A tryptophan sits among leucines, phenylalanines and arginines on a helical surface of serine acetyltransferase from Bacillota. That surface is our target, and the binder is a 78-residue, three-helix miniprotein. All structures and outcomes here are computed predictions, plausible but untested by experiment.

The target sequence: MSVRQQIIDYSKGDHLGLFWRLFAWRSRTASRRLRAVQTFFLNRSARRHGGYIGKDAAFAGRPMLPHGLHGIYISRYARIGADCCIYQNVTIGEVDRAAPQIRDHCLIGAGAVLVGGITVGDYAKIGAGAVVCFDVPAHATVVAQQPRVIVREEEP

The starting binder: GEDDEVDERDLEEMARELESFLREILSDPEDRELAEELFAEFGDVLASFVASGDSADARVGSALLEVLERVEGEFRRQ

A model of the two together, with the target as the first chain:
């Protein structure tokens, strides 16, 4: 067991170790019917942890999930590089069967929404709450638009 | 036809893969809590396959449940 793997399991704060072991096992399984059983289990497990990861989503390594799977949705078409950190309530969604291709060492802030067949380059940082439907260059930081404050007058 | 059936070779391969995975999890003493969850959750899922209206799924569920129960029995005896 690698030291890195132990650190990742510890940092998750809940028992996602089984989830990721099953996910990896499914990714290397050729039997169609065995994959169906594995998928059924993974969906049940993800729902108990408040999230979802599509069965064909590809990960170059286990992502850092500081708050587990809570509120996370990852499309089956997504590709996620090594050493990425994904906070809670992140959506990595598809448009027309294309989903984000996220490279290595990316940080994806809480509540961010990434959709469509976009590319997010190495070391990109996606700010909390950002909505990203465009390619992000390597080493870039995307920040959410500052919300507007609208103060309504009381009626006379 | 033959493509609609699950042949015995496929069942044996699936059983071997499941057993290998279970024993991998059980090889680490720190994974005991994972093993308890695994037996319970996989048991529920496989029981659903056994109760399925699809005969091929039922055969797969039965074959895999037999492996799960055997490995679980060995684990609880040590």
């Amino acid at each position: 067991m690698s030291v890195r793997q132990q650190i990742i399991d510890y940092s998750k704060g809940d028992h996602l170790g089984l989830f990721w072991r099953l996910f990896a096992w499914r990714s290397r399984t050729a039997s169609r019917r065995l994959r169906a059983v594995q998928t059924f289990f993974l969906n049940r497990s993800a729902r108990r942890h408040g999230g979802y990861i599509g069965k064909d989503a590809a990960f170059a390594g286990r992502p850092m999930l500081p708050h587990g799977l809570h509120g996370i949705y990852i499309s089956r078409y997504a590709r996620i590089g090594a050493d990425c950190c994904i906070y809670q309530n992140v959506t990595i969604g598809e448009v027309d069967r294309a989903a984000p291709q996220i490279r290595d060492h990316c940080l994806i802030g809480a509540g961010a929404v990434l959709v469509g067949g976009i590319t997010v380059g190495d070391y990109a940082k996606i700010g909390a709450g950002a909505v990203v439907c465009f390619d992000v260059p390597a080493h870039a930081t995307v920040v959410a638009q500052q919300p507007r404050v609208i103060v309504r007058e009381e009626e006379p | 036809g033959e493509d609609d059936e699950v042949d015995e070779r496929d069942l044996e391969e699936m059983a071997r893969e499941l057993e290998s995975f279970l024993r991998e999890i059980l090889s680490d003493p720190e994974d005991r809590e994972l093993a308890e969850e695994l037996f319970a959750e996989f048991g529920d899922v496989l029981a659903s396959f056994v109760a399925s209206g699809d005969s091929a799924d039922a055969r797969v569920g039965s074959a895999l449940l037999e492996v799960l129960e055997r490995v679980e029995g060995e684990f609880r005896r040590q």

The binder's M14 rests against target R33 and L34. Is M14K beneficial, detrimental or neutral? Strongly detrimental, by prediction. The mutant finds no reliable binding position, perhaps because lysine brings a positive charge up to an arginine and a greasy leucine.

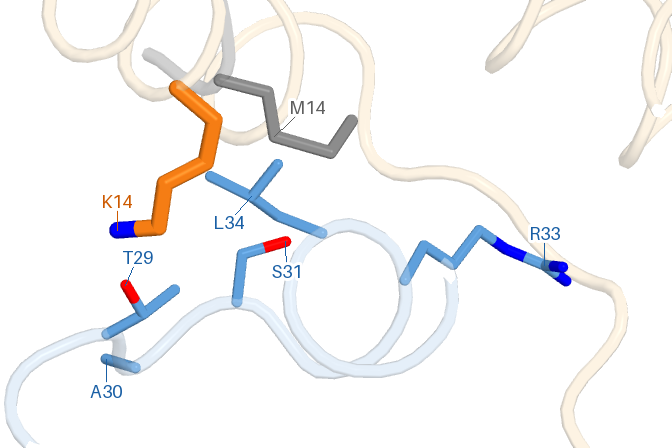
M14K near target R33 and L34, with the old side chain gray, the new one orange and target residues blue. Here and below, any dashes link polar atoms that lie close in one sampled model; the discussion ignores those that don't recur across predictions.

The binder's F21 lies against target R21, L22 and W25. Would F21I improve the design? No, it is a major predicted setback. No convincing complex forms, which suggests that a short, branched side chain cannot replace the broad ring.

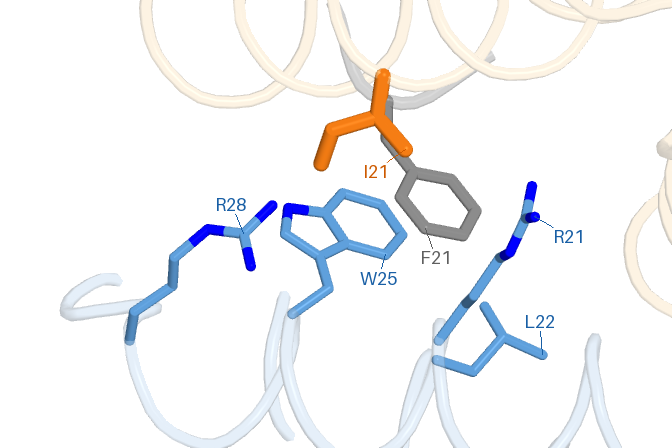
F21I with target R21, L22, W25 and R28.

On the binder's second helix, F42 touches target L22, W25 and F41. Would F42M be preferred? Yes, it is expected to bind better, and it becomes the best design so far. Methionine keeps only the target F41 contact, while binder D31 gains packing against target R21. A flexible chain may let the helices settle more comfortably.

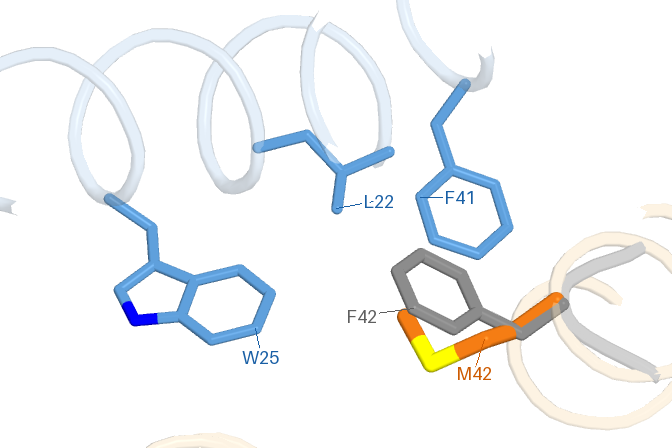
F42M with target L22, W25 and F41.

The binder's F49 covers target V37 and F40. Does F49L help or hurt? It hurts badly in the model, which cannot place the mutant with confidence. Leucine is still hydrophobic, so the ring's size or flatness probably matters.

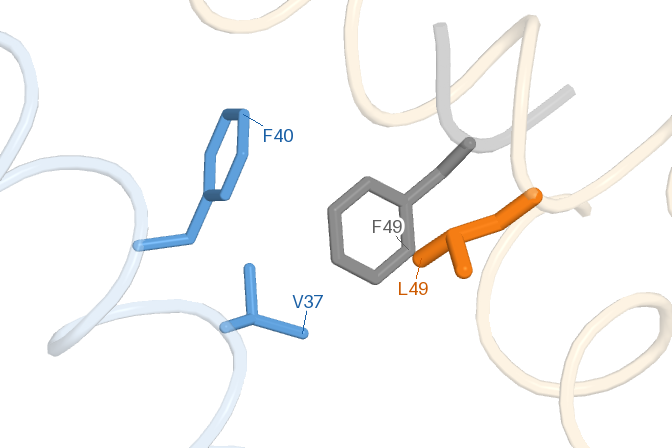
F49L beside target V37 and F40.

The binder's L18 leans on target W25. Is L18V a gain or a loss for predicted binding? Seemingly a wash, so leucine stays. Valine also reaches the tryptophan, apparently doing the same job with one less carbon.

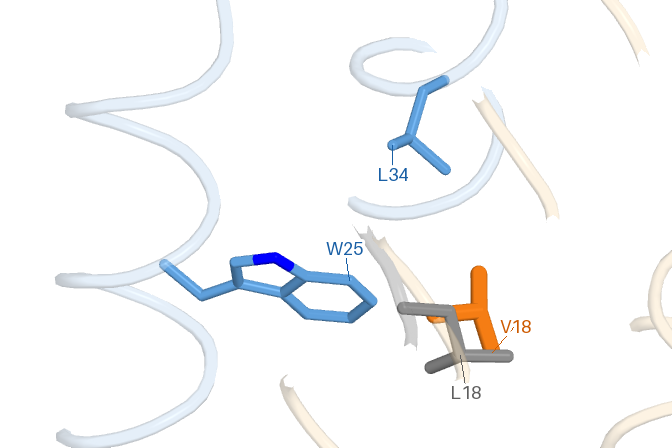
L18V with target W25 and L34.

Binder I25 touches target R21, binder M42 touches target F41, and binder E33 has no lasting partner. How would you rate I25T/E33S/M42F? Very detrimental, the model says. Threonine still meets the arginine, serine stays unengaged, and phenylalanine recovers its original contacts. Undoing the methionine gain likely contributes, but the contacts don't explain so large a drop.

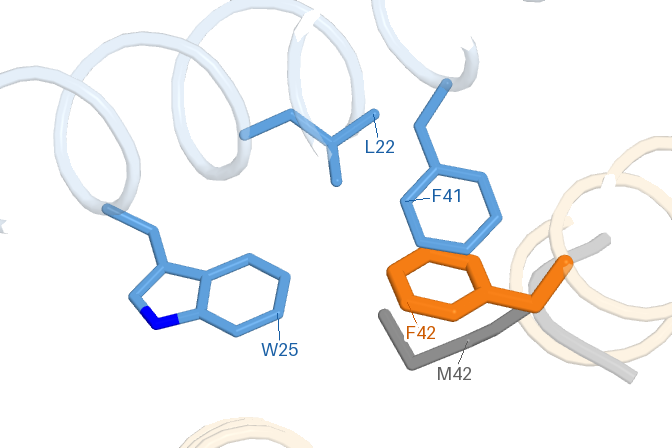
M42F with target L22, W25 and F41.

Would E33D alone, shortening that unpartnered binder glutamate, improve things? Yes, it is a predicted improvement, and it carries forward. Aspartate makes no stable target contact either, and binder D31 loses its packing against target R21, so the contacts leave this gain unexplained.

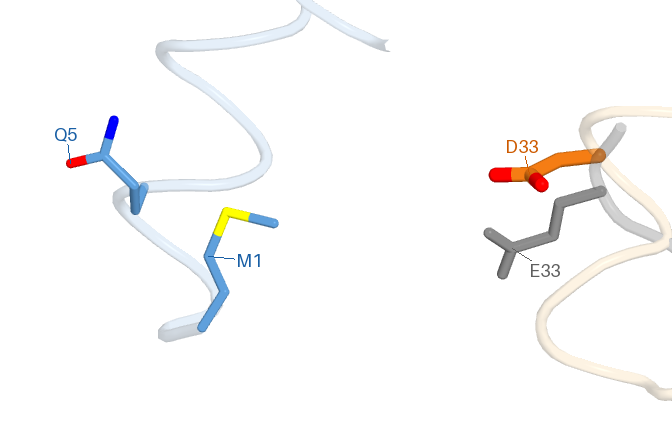
E33D with target M1 and Q5.

Binder E41 lies against target F41 and forms salt bridges with target R44 and R48. Binder S48 touches target F40, and binder L18 touches target W25. Is L18V/E41I/S48E preferable to the best design so far? Yes, it is modelled to bind better, and all three swaps stay.

Isoleucine nestles against target F41, R44, S45 and R48, the new glutamate takes over pairing with R44 from binder D44, and valine keeps the tryptophan contact. Binder E17 and E37 gain hydrogen bonds to target W25 and H49, respectively. Arginine has a greasy stem and a charged tip, so serving each separately may pay, though no single swap can claim the credit.

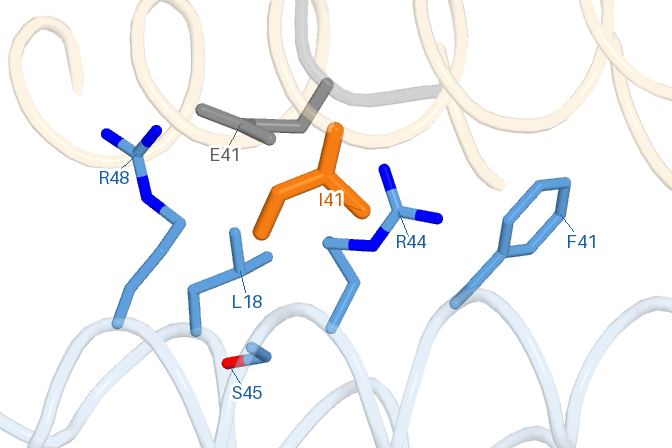
E41I among target F41, R44, S45 and R48.

Binder D31 pairs with target R21, while binder L38 and M42 touch target L18 and F41, respectively. Does D31Y/L38M/M42I help or hurt? It hurts predicted binding severely, leaving no dependable docking. A lost salt bridge or reshaped hydrophobic packing could be responsible.

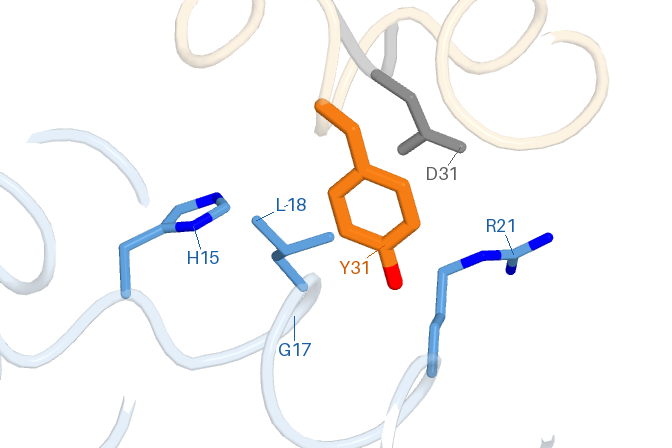
D31Y near target H15, G17, L18 and R21.

Binder E17 hydrogen-bonds to target W25 and touches target L34, binder L46 meets target F41, and binder D31 holds its salt bridge. Is E17D/D31E/L46E a gain or a loss? Seemingly a heavy loss, with the binder modelled in a different position. Its D17 now pairs with target R44 and R48, its E31 grazes target R33, and its E46 has no steady partner. A charge facing phenylalanine may have spoiled the original fit.

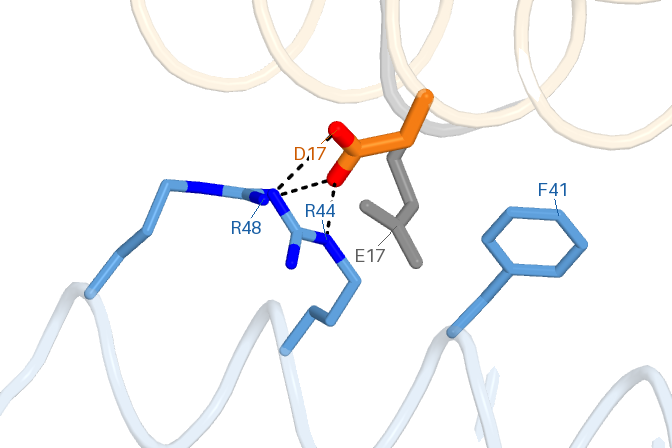
E17D with target F41, R44 and R48.

Binder L34 contacts target G17, L18 and R21, binder L38 shares that leucine, and binder A40 just brushes target R48. Is L34I/L38I/A40M beneficial, detrimental or neutral? Detrimental, as computed. Both isoleucines touch target L18 and methionine reaches target R48, but position 34 loses its other partners and binder E17 lets go of target W25. Branching close to the backbone may fit these helical positions less well.

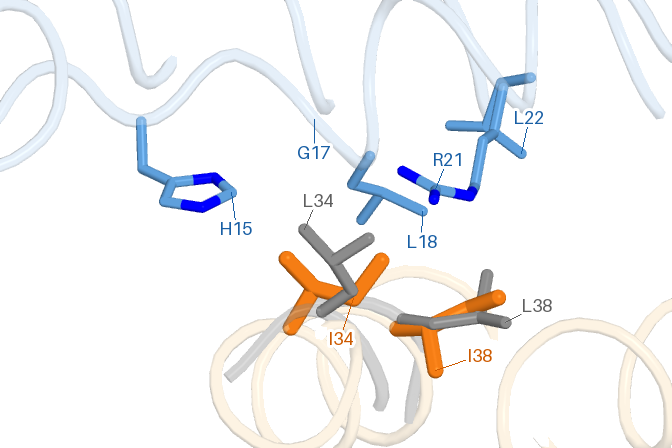
L34I and L38I around target G17, L18, R21 and L22.

Binder F21 sits by the tryptophan, binder V45 touches target F40, F41 and R44, and binder L46 also meets F41. Would F21E/V45D/L46Y be an upgrade? No, the prediction is a severe setback, with no trustworthy arrangement of the two chains. Burying two acids against aromatic rings is a likely cause, though the bulky tyrosine may contribute.

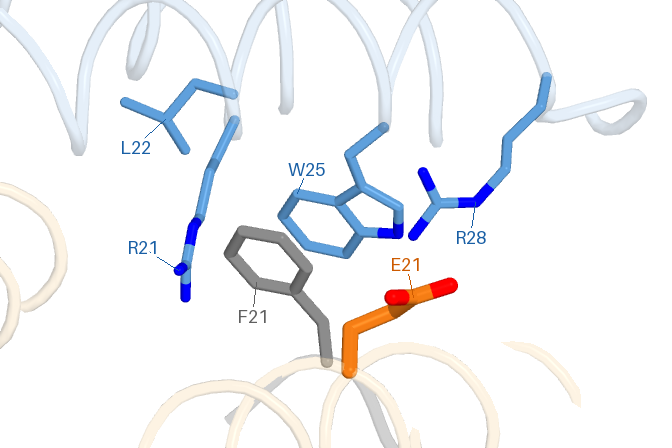
F21E with target R21, L22, W25 and R28.

Binder M14 contacts target R33 and L34, binder E17 contacts target W25 and L34, and binder I25 contacts target R21. Would M14D/E17V/I25D be preferred? No, the best design so far is predicted to bind far better. The mutant has no clear place on the target. Methionine and isoleucine probably supply packing that short acids cannot, even with arginines nearby.

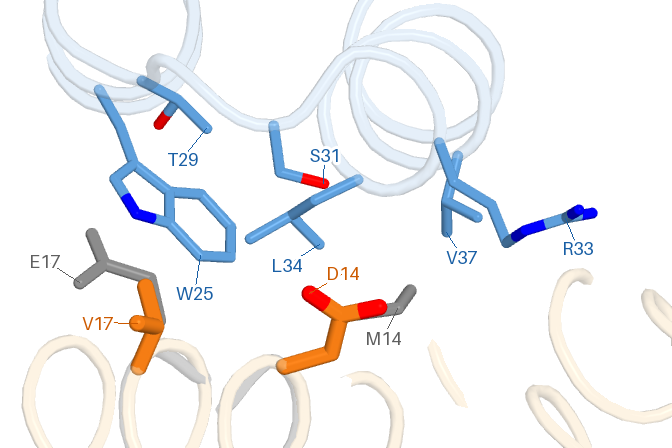
M14D and E17V near target W25, R33, L34 and V37.

Binder L34 still lies against target G17, L18 and R21, binder D44 skims target R44, and binder V60, on the third helix, touches target R33. Does L34E/D44E/V60I help or hurt? It helps in the model, and the trio is kept.

Binder E34 retains contact with target L18 and forms a salt bridge with R21, while binder E44 pairs with target R44 and R48. Binder I60 only grazes target V37, and binder M42 now reaches target W25. Glutamate's reach toward the arginines plausibly drives the gain, but the swaps are not tested separately.

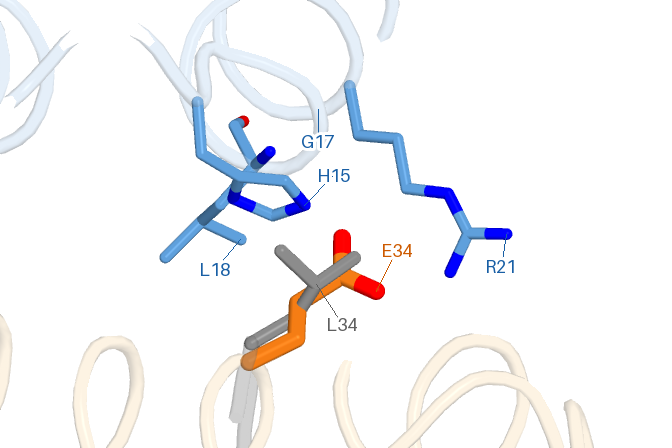
L34E with target H15, G17, L18 and R21.

Binder E17 now touches only target L34, binder E24 pairs with target R28, and binder E44 has its new salt bridges. Is E17N/E24Y/E44D a gain or a loss? Seemingly a loss in computed binding. Asparagine adds a hydrogen bond to target W25, but tyrosine and aspartate merely brush target R21 and R44, respectively. Binder D33 slips off target Y10, and binder M42 off W25. The missing salt bridges likely outweigh the new bond.

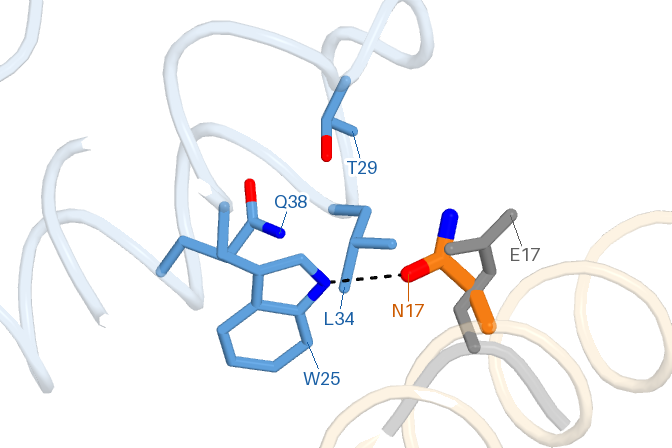
E17N with target W25, T29, L34 and Q38.

In the binder's opening loop, E5 makes a backbone hydrogen bond to target R33. Is E5T beneficial, detrimental or neutral? Neutral, by prediction, so glutamate stays. Threonine makes the same bond, presumably because it depends little on the side chain.

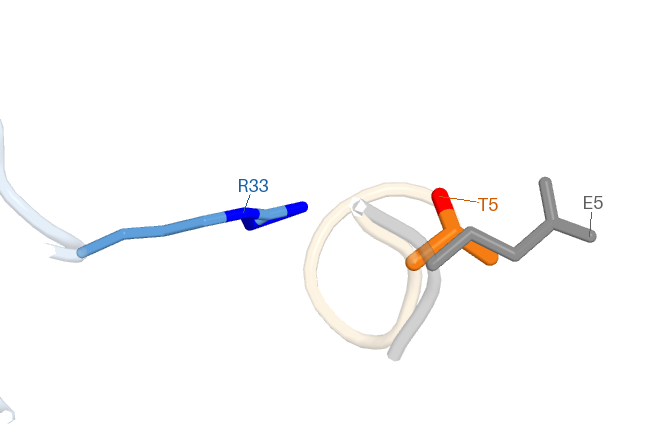
E5T beside target R33.

The best design overall carries L18V/E33D/L34E/E41I/M42 in its first stretch of changes, the last of these from F42M, followed by D44E/S48E/V60I. It is predicted to bind far better than the start, with a confidently modelled interface.

Its sequence: GEDDEVDERDLEEMAREVESFLREILSDPEDRDEAEELFAIMGEVLAEFVASGDSADARIGSALLEVLERVEGEFRRQ

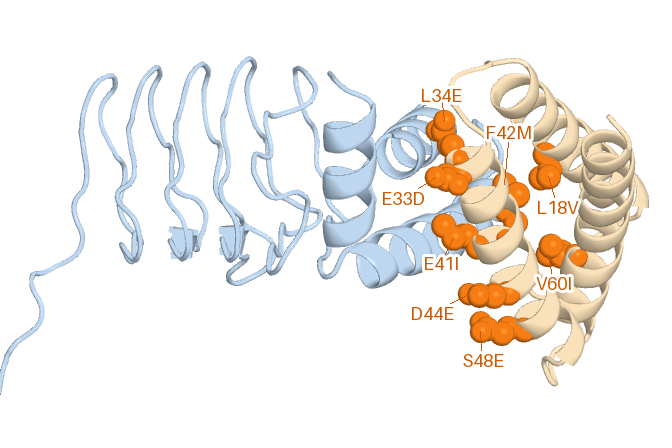
The whole final complex, with the target pale blue, the binder pale orange and side chains that differ from the start as orange spheres.

What does this target want? The predictions favor a hydrophobic center on the binder's first two helices. Keep binder F21 against target W25, and binder F49 against target V37 and F40. Around them, the favored binder residues are methionine at 14 and 42, leucine or valine at 18, and nonpolar side chains at 25, 38, 41, 45 and 46, though evidence for that last group comes only from combined swaps.

Around the center, the predictions favor glutamates that can reach the target's arginines: binder E24 for R28, E34 for R21, and E44 and E48 for R44, with E44 also serving R48. Aspartate is favored over glutamate at binder position 33, for unclear reasons. They argue against trading either key ring for a smaller aliphatic side chain, and against putting charges into the hydrophobic center, even where an arginine is close by.